Design review: an antibody Fv against the cyclophilin TM1367-like domain-containing protein from Fonsibacter

The surface that this binder covers is a mixed one. Strands form its middle and loops its edges, with short helical stretches contributing at two places. It offers exposed tryptophan and tyrosine, a proline-containing loop, several acidic side chains and a few basic ones, so greasy, polar and charged contacts all have somewhere to go. The binder is an antibody Fv, a heavy chain (H:) paired with a light chain (L:). Structures and effects alike were calculated from modelled interfaces; none was measured in an experiment.

Target sequence: MLLKFDNFEIKLNLDKSETALKLAKLSSFKAQINTWGEEIYFETTNLGIKPDKNARDIVTFGEVAYWCEGHSIAIGFGKTPVSIDNEIRLVSKVNVFATFFTSAKILNNLKKLDNNHRVNVIM

Starting binder sequences: VH: QVQLVQSGAEVKKPGSSVKVSCKASGYNLSLLRTHWVRQAPGQGLEWIGYIYPYKGKIEYNQNFKDKATITADESTNTAYMELSSLRSEDTAFYFCARETPHRFYWGQGTTVTVSS VL: DIQLTQSPSSLSASVGDRVTMSCKSSQSLNGDGGTPPYLAWYQQKPGKAPKLLIYWASNLESGVPSRFSGSGSGTDFTLTISSLQPEDIATYYCHQSISGVTFGGGTKLEIK

Binder residues are numbered sequentially along each chain. In the starting model, the first heavy-chain loop, CDR-H1, lay along target G37 and the K79 to P81 loop, with H:L31 making most of that contact. In CDR-H2, H:Y52 hydrogen-bonded to target T35 and G37, H:Y54 reached target E38, and H:K55 and H:K57 met the K111 to D114 stretch. H:P101 in CDR-H3 sat against target W36, Y41 and W67. The light chain covered the other side, around target A31, E43, E69 and R118. Each round below was compared with the parent sequence, meaning the best design up to that point.

The first round tested L:D32Y, in CDR-L1. Outcome of L:D32Y: predicted to leave the complex with the target essentially unchanged, so the parent sequence stayed. The aspartate had packed on target A31 and formed a salt bridge with target R118. The tyrosine gave up that charge pairing and packed on target K30 and A31 instead. The added packing may have made up for the lost salt bridge.

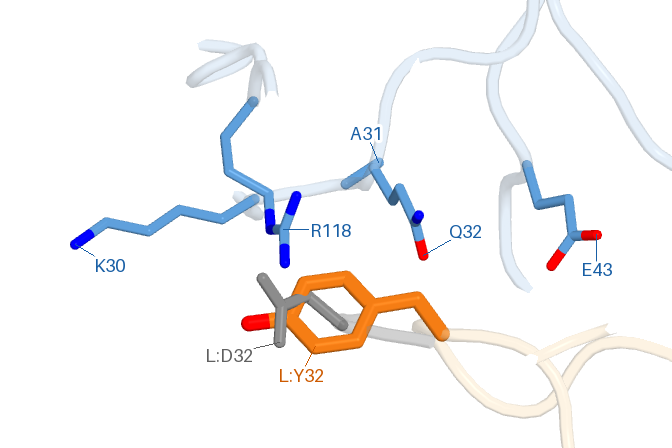
Mutation L:D32Y, with the old side chain in gray, the new one in orange and target residues K30, A31, Q32, E43 and R118 in blue. The close-ups each come from a single predicted structure, whose polar contacts are dashed; the text follows the consensus of the predictions, so the two can differ.

Next came H:H102Y, in CDR-H3. There was reason to expect that H:H102Y makes binding to the target much stronger, and it became the parent sequence. The histidine had made only slight contact with target Y41. The tyrosine packed on target Y41, E43 and W67 and hydrogen-bonded to target S72. Nearby, L:W56 moved its packing from target W67 to H71, and L:P36 lost its contact with H71. A larger aromatic ring with a hydroxyl probably suits this partly aromatic, partly polar patch better.

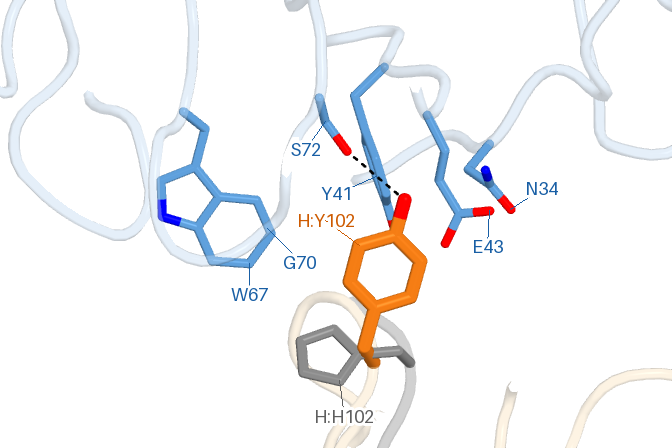
Mutation H:H102Y beside target residues N34, Y41, E43, W67, G70 and S72.

The following round tried L:P37R, in CDR-L1. Note re L:P37R: predicted to improve affinity for the target, and it was carried forward into the parent sequence. The proline had no steady contact with the target. The arginine packed on target E43, formed a salt bridge with it and hydrogen-bonded to the backbone of target G70. The backbones of L:D32 and L:G33 also gained hydrogen bonds to E43, while H:Y102 lost its bond to S72 and L:Y38 its bond to E43. Placing a positive charge beside an acidic residue is the likely source of the gain.

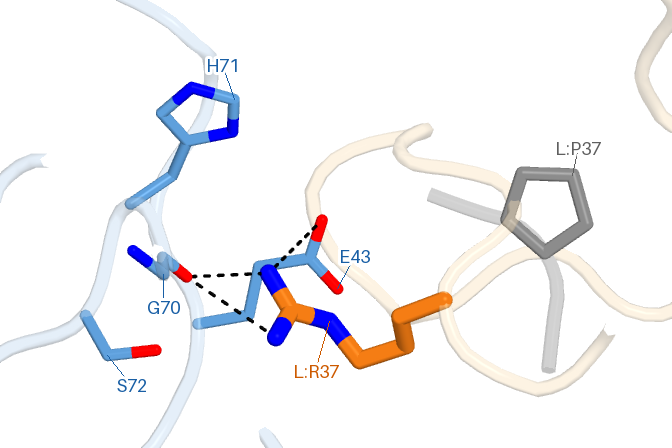
Mutation L:P37R, with the old binder laid onto the new pose, near target residues E43, G70, H71 and S72.

L:G31Y followed, also in CDR-L1. Binding with L:G31Y was predicted to worsen, and the parent sequence stayed. The glycine had only grazed target E43. The tyrosine packed on target R118 and hydrogen-bonded to it, but its neighbor L:D32 lost its packing on target A31 and its hydrogen bond to the backbone of Q32, and H:Y54 lost its bond to E38. The new contact seems not to have repaid the disturbance around a residue that had been very small.

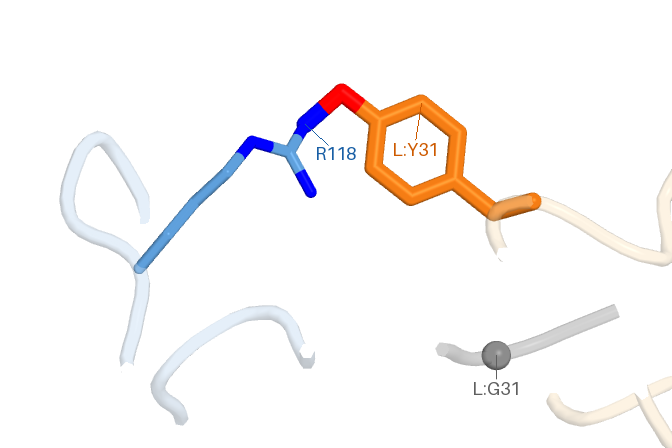
Mutation L:G31Y, with the old binder laid onto the new pose, near target residue R118.

The next round paired H:L31E + L:R37L, one mutation in CDR-H1 and one in CDR-L1. Outcome of H:L31E + L:R37L: predicted to destabilize the complex with the target severely, so neither was kept. H:L31 had packed on target G37, K79, T80 and P81, and L:R37 had held the salt bridge to target E43. The model gave no reliable placement for either new side chain. Losing a greasy contact and a charge pairing would both be expected to hurt, but this round cannot divide the blame.

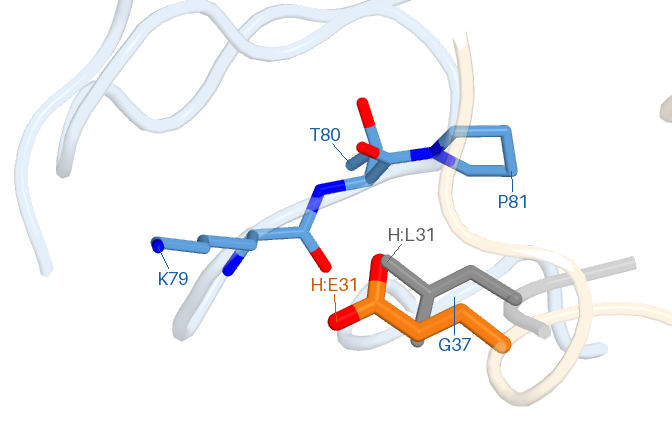
Mutation H:L31E beside target residues G37, K79, T80 and P81.

H:N28V, in CDR-H1, was tested alone. There was reason to expect that H:N28V makes binding to the target neither stronger nor weaker to any real degree, and the parent sequence stayed. The backbone hydrogen bond between this position and target P81 survived, while the side chain's packing on P81 was lost. The kept backbone bond may be why so little changed.

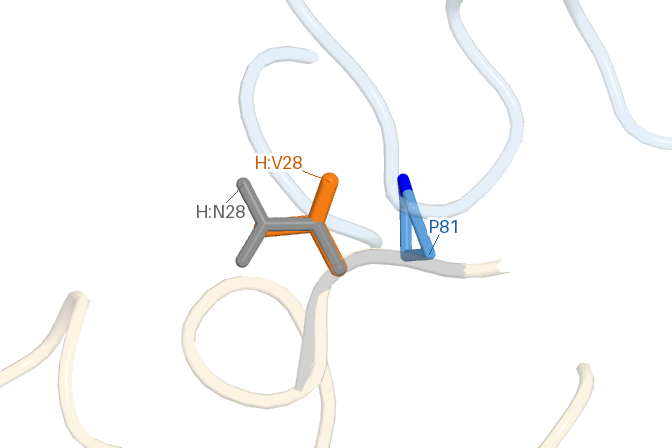
Mutation H:N28V beside target residue P81.

H:T100S, in CDR-H3, came next. Note re H:T100S: predicted to leave affinity for the target about as it was, with the parent sequence unchanged. The threonine had touched target W36 only lightly; the serine did the same and brushed V91 as well. Both side chains are small and polar, which fits the lack of effect.

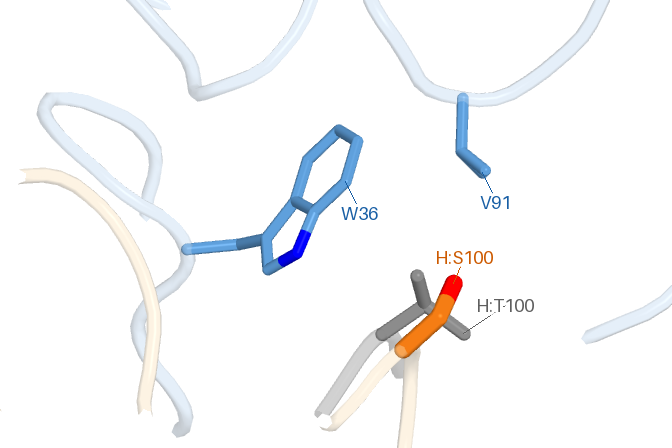
Mutation H:T100S beside target residues W36 and V91.

The next round combined H:Y52H + L:G31Y, in CDR-H2 and CDR-L1. Binding with H:Y52H + L:G31Y was predicted to worsen greatly, and the parent sequence stayed. H:Y52 had hydrogen-bonded to target T35 and to the backbone of G37; the histidine held no steady contact. The light-chain tyrosine packed on target Q32 this time, and H:Y102 picked up contacts with W67, V91 and S92 that did not rescue the design. Since L:G31Y alone had been predicted to do less harm, H:Y52H probably added to the damage.

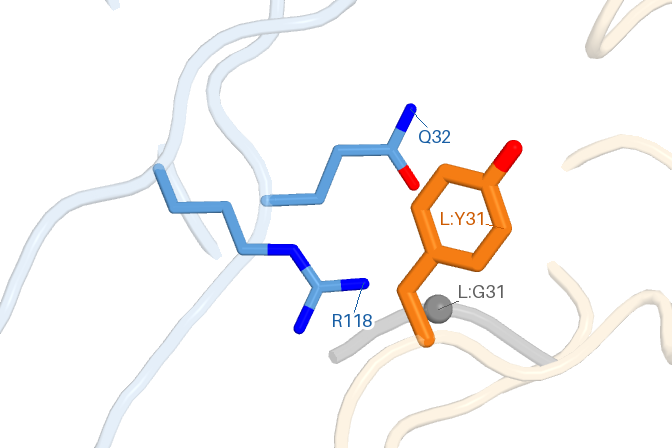
Mutation L:G31Y from the paired round, with the old binder laid onto the new pose, near target residues Q32 and R118.

H:L31I returned to CDR-H1 as a single mutation. Outcome of H:L31I: predicted to destabilize the complex with the target severely, and it was not adopted. The leucine's packing on target G37, K79, T80 and P81, and its backbone hydrogen bond with G37, could not be confirmed for isoleucine, which had no reliable placement. Isoleucine is equally greasy and the same size, so hydrophobicity alone does not satisfy this position; the contacts do not say more.

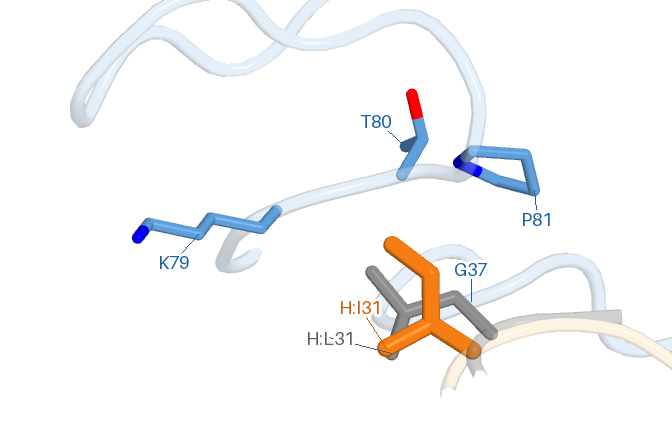
Mutation H:L31I beside target residues G37, K79, T80 and P81.

H:T100I then revisited CDR-H3. There was reason to expect that H:T100I makes binding to the target much weaker, and the parent sequence stayed. The isoleucine did pack on target W36, where threonine had only brushed it. In exchange, the backbone of H:E99 lost its hydrogen bond to W36, H:P101 lost its packing on W36, and H:Y102 lost its packing on W67. The bulkier side chain probably displaced its neighbors, whereas serine had not.

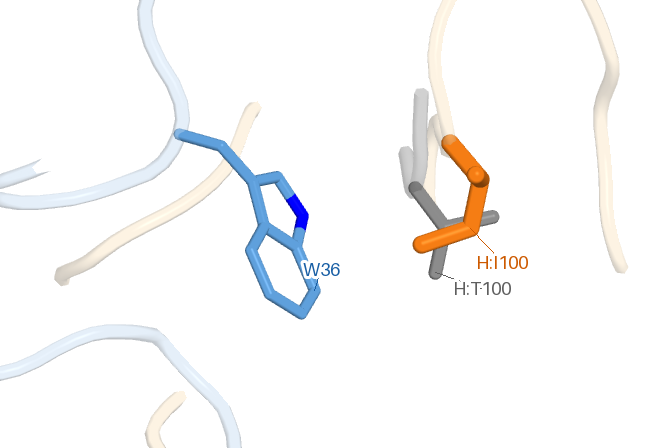
Mutation H:T100I beside target residue W36.

H:Y52P + H:E99D changed CDR-H2 and CDR-H3 together. Note re H:Y52P + H:E99D: predicted to weaken affinity for the target greatly, so both were dropped. Proline cannot replace the tyrosine's side-chain hydrogen bonds to target T35 and the G37 backbone. H:E99 had bonded to target W36 through its backbone. Neither new residue was placed reliably, and the two effects cannot be separated.

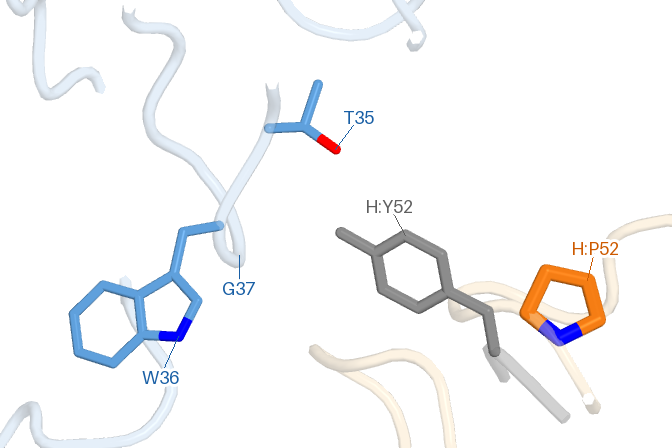
Mutation H:Y52P beside target residues T35, W36 and G37.

L:R37K + L:Y38F changed two neighbors in CDR-L1. Binding with L:R37K + L:Y38F was predicted to worsen greatly, and the parent sequence stayed. The lysine kept its positive charge but only grazed target E43, losing the salt bridge and the bond to the G70 backbone. The phenylalanine packed on target Q32, where the tyrosine had made light contact with Q32 and N34. Backbone bonds from L:D32 and L:G33 to E43 also disappeared. The lost arginine contacts are a plausible cause, though the pair was never split.

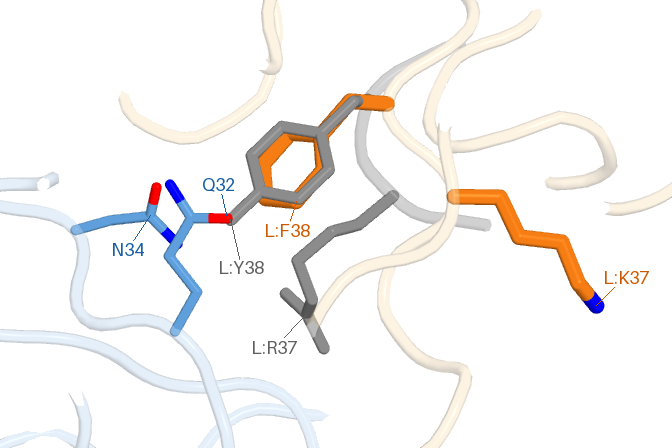
Mutations L:R37K + L:Y38F, with the old binder laid onto the new pose, near target residues Q32 and N34.

H:Y54N, in CDR-H2, was next. Outcome of H:Y54N: predicted to destabilize the complex with the target, and it was not kept. The tyrosine had packed on target G37 and E38 and hydrogen-bonded to E38; the asparagine only skimmed G37. The smaller side chain, with no ring, probably could not cover the same ground.

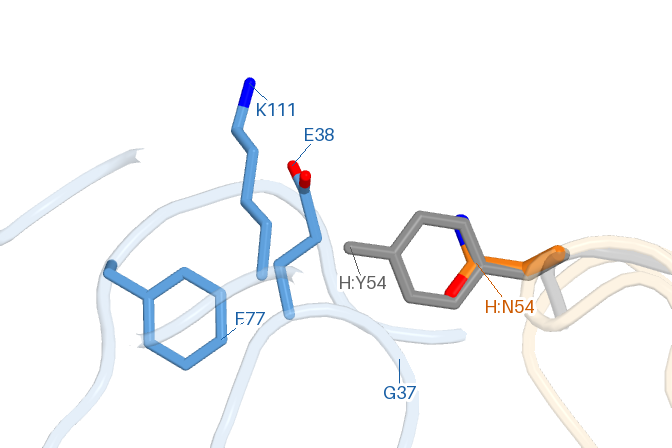
Mutation H:Y54N beside target residues G37, E38, F77 and K111.

H:K55L, one position along, followed. There was reason to expect that H:K55L leaves binding to the target about equally strong, and the parent sequence stayed. The lysine had packed on target T35 and hydrogen-bonded to the backbones of K111 and L113. The leucine lost those and packed on D114, and H:Y54 lost its bond to E38. On contacts alone a penalty would seem likely, so they do not explain the result.

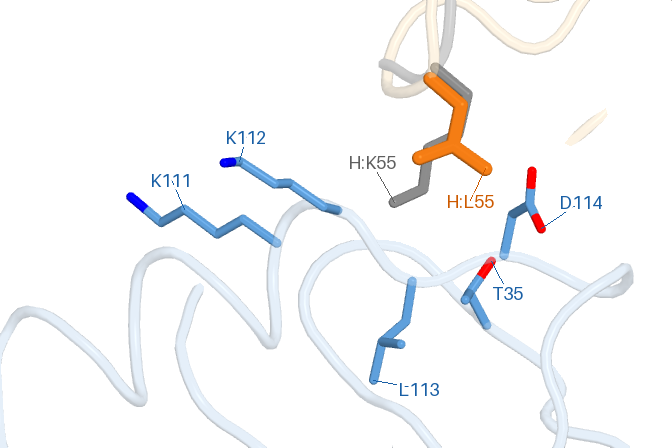
Mutation H:K55L beside target residues T35, K111, K112, L113 and D114.

H:Y27I + H:N28L then changed two neighbors in CDR-H1. Note re H:Y27I + H:N28L: predicted to improve affinity for the target greatly, and the pair entered the parent sequence. H:Y27 had only brushed target P81; the isoleucine packed on P81 and V82. The leucine kept both the backbone hydrogen bond with P81 and the packing on it. H:Y102 also gained contacts with target E69 and V91. Two greasy side chains suit a proline and valine surface, but the credit belongs to the pair, as neither was tested alone.

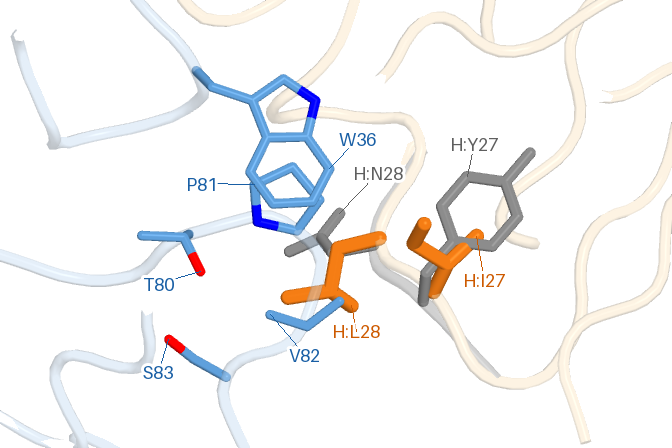
Mutations H:Y27I + H:N28L beside target residues W36, T80, P81, V82 and S83.

That design was the overall best. It carries H:Y27I, H:N28L, H:H102Y and L:P37R, and is predicted to bind far better than the starting one.

Final binder sequences: VH: QVQLVQSGAEVKKPGSSVKVSCKASGILLSLLRTHWVRQAPGQGLEWIGYIYPYKGKIEYNQNFKDKATITADESTNTAYMELSSLRSEDTAFYFCARETPYRFYWGQGTTVTVSS VL: DIQLTQSPSSLSASVGDRVTMSCKSSQSLNGDGGTPRYLAWYQQKPGKAPKLLIYWASNLESGVPSRFSGSGSGTDFTLTISSLQPEDIATYYCHQSISGVTFGGGTKLEIK

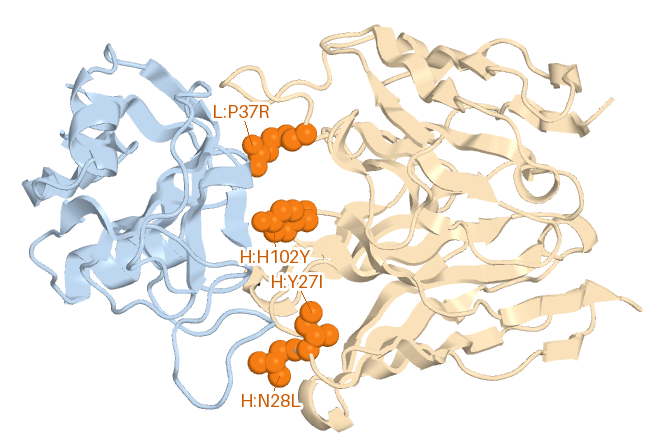
The whole final complex, with the target in pale blue, the binder in pale orange and the side chains that differ from the start as orange spheres.

Taken together, the predictions favor a binder that meets each part of this surface with a different chemistry. Against the target's P81 and V82, they favor greasy side chains at H:27 and H:28 as a pair; valine at H:28 alone brought nothing. H:31 should stay leucine, since even isoleucine was heavily penalized. H:54 favors tyrosine over asparagine, and H:52 probably needs its tyrosine too, although its replacements were only tried alongside other mutations. H:55 tolerates lysine or leucine. In CDR-H3, H:102 favors tyrosine over histidine, for a ring that packs and a hydroxyl that can bond, while H:100 should stay small, as threonine or serine. On the light chain, L:37 favors arginine over proline, facing target E43; leucine and lysine there appeared only in failing pairs, so their own cost is uncertain. L:31 is best left as glycine, and L:32 accepted aspartate or tyrosine in the starting design. The main things to avoid are bulk at H:100 and L:31, and any change to H:L31.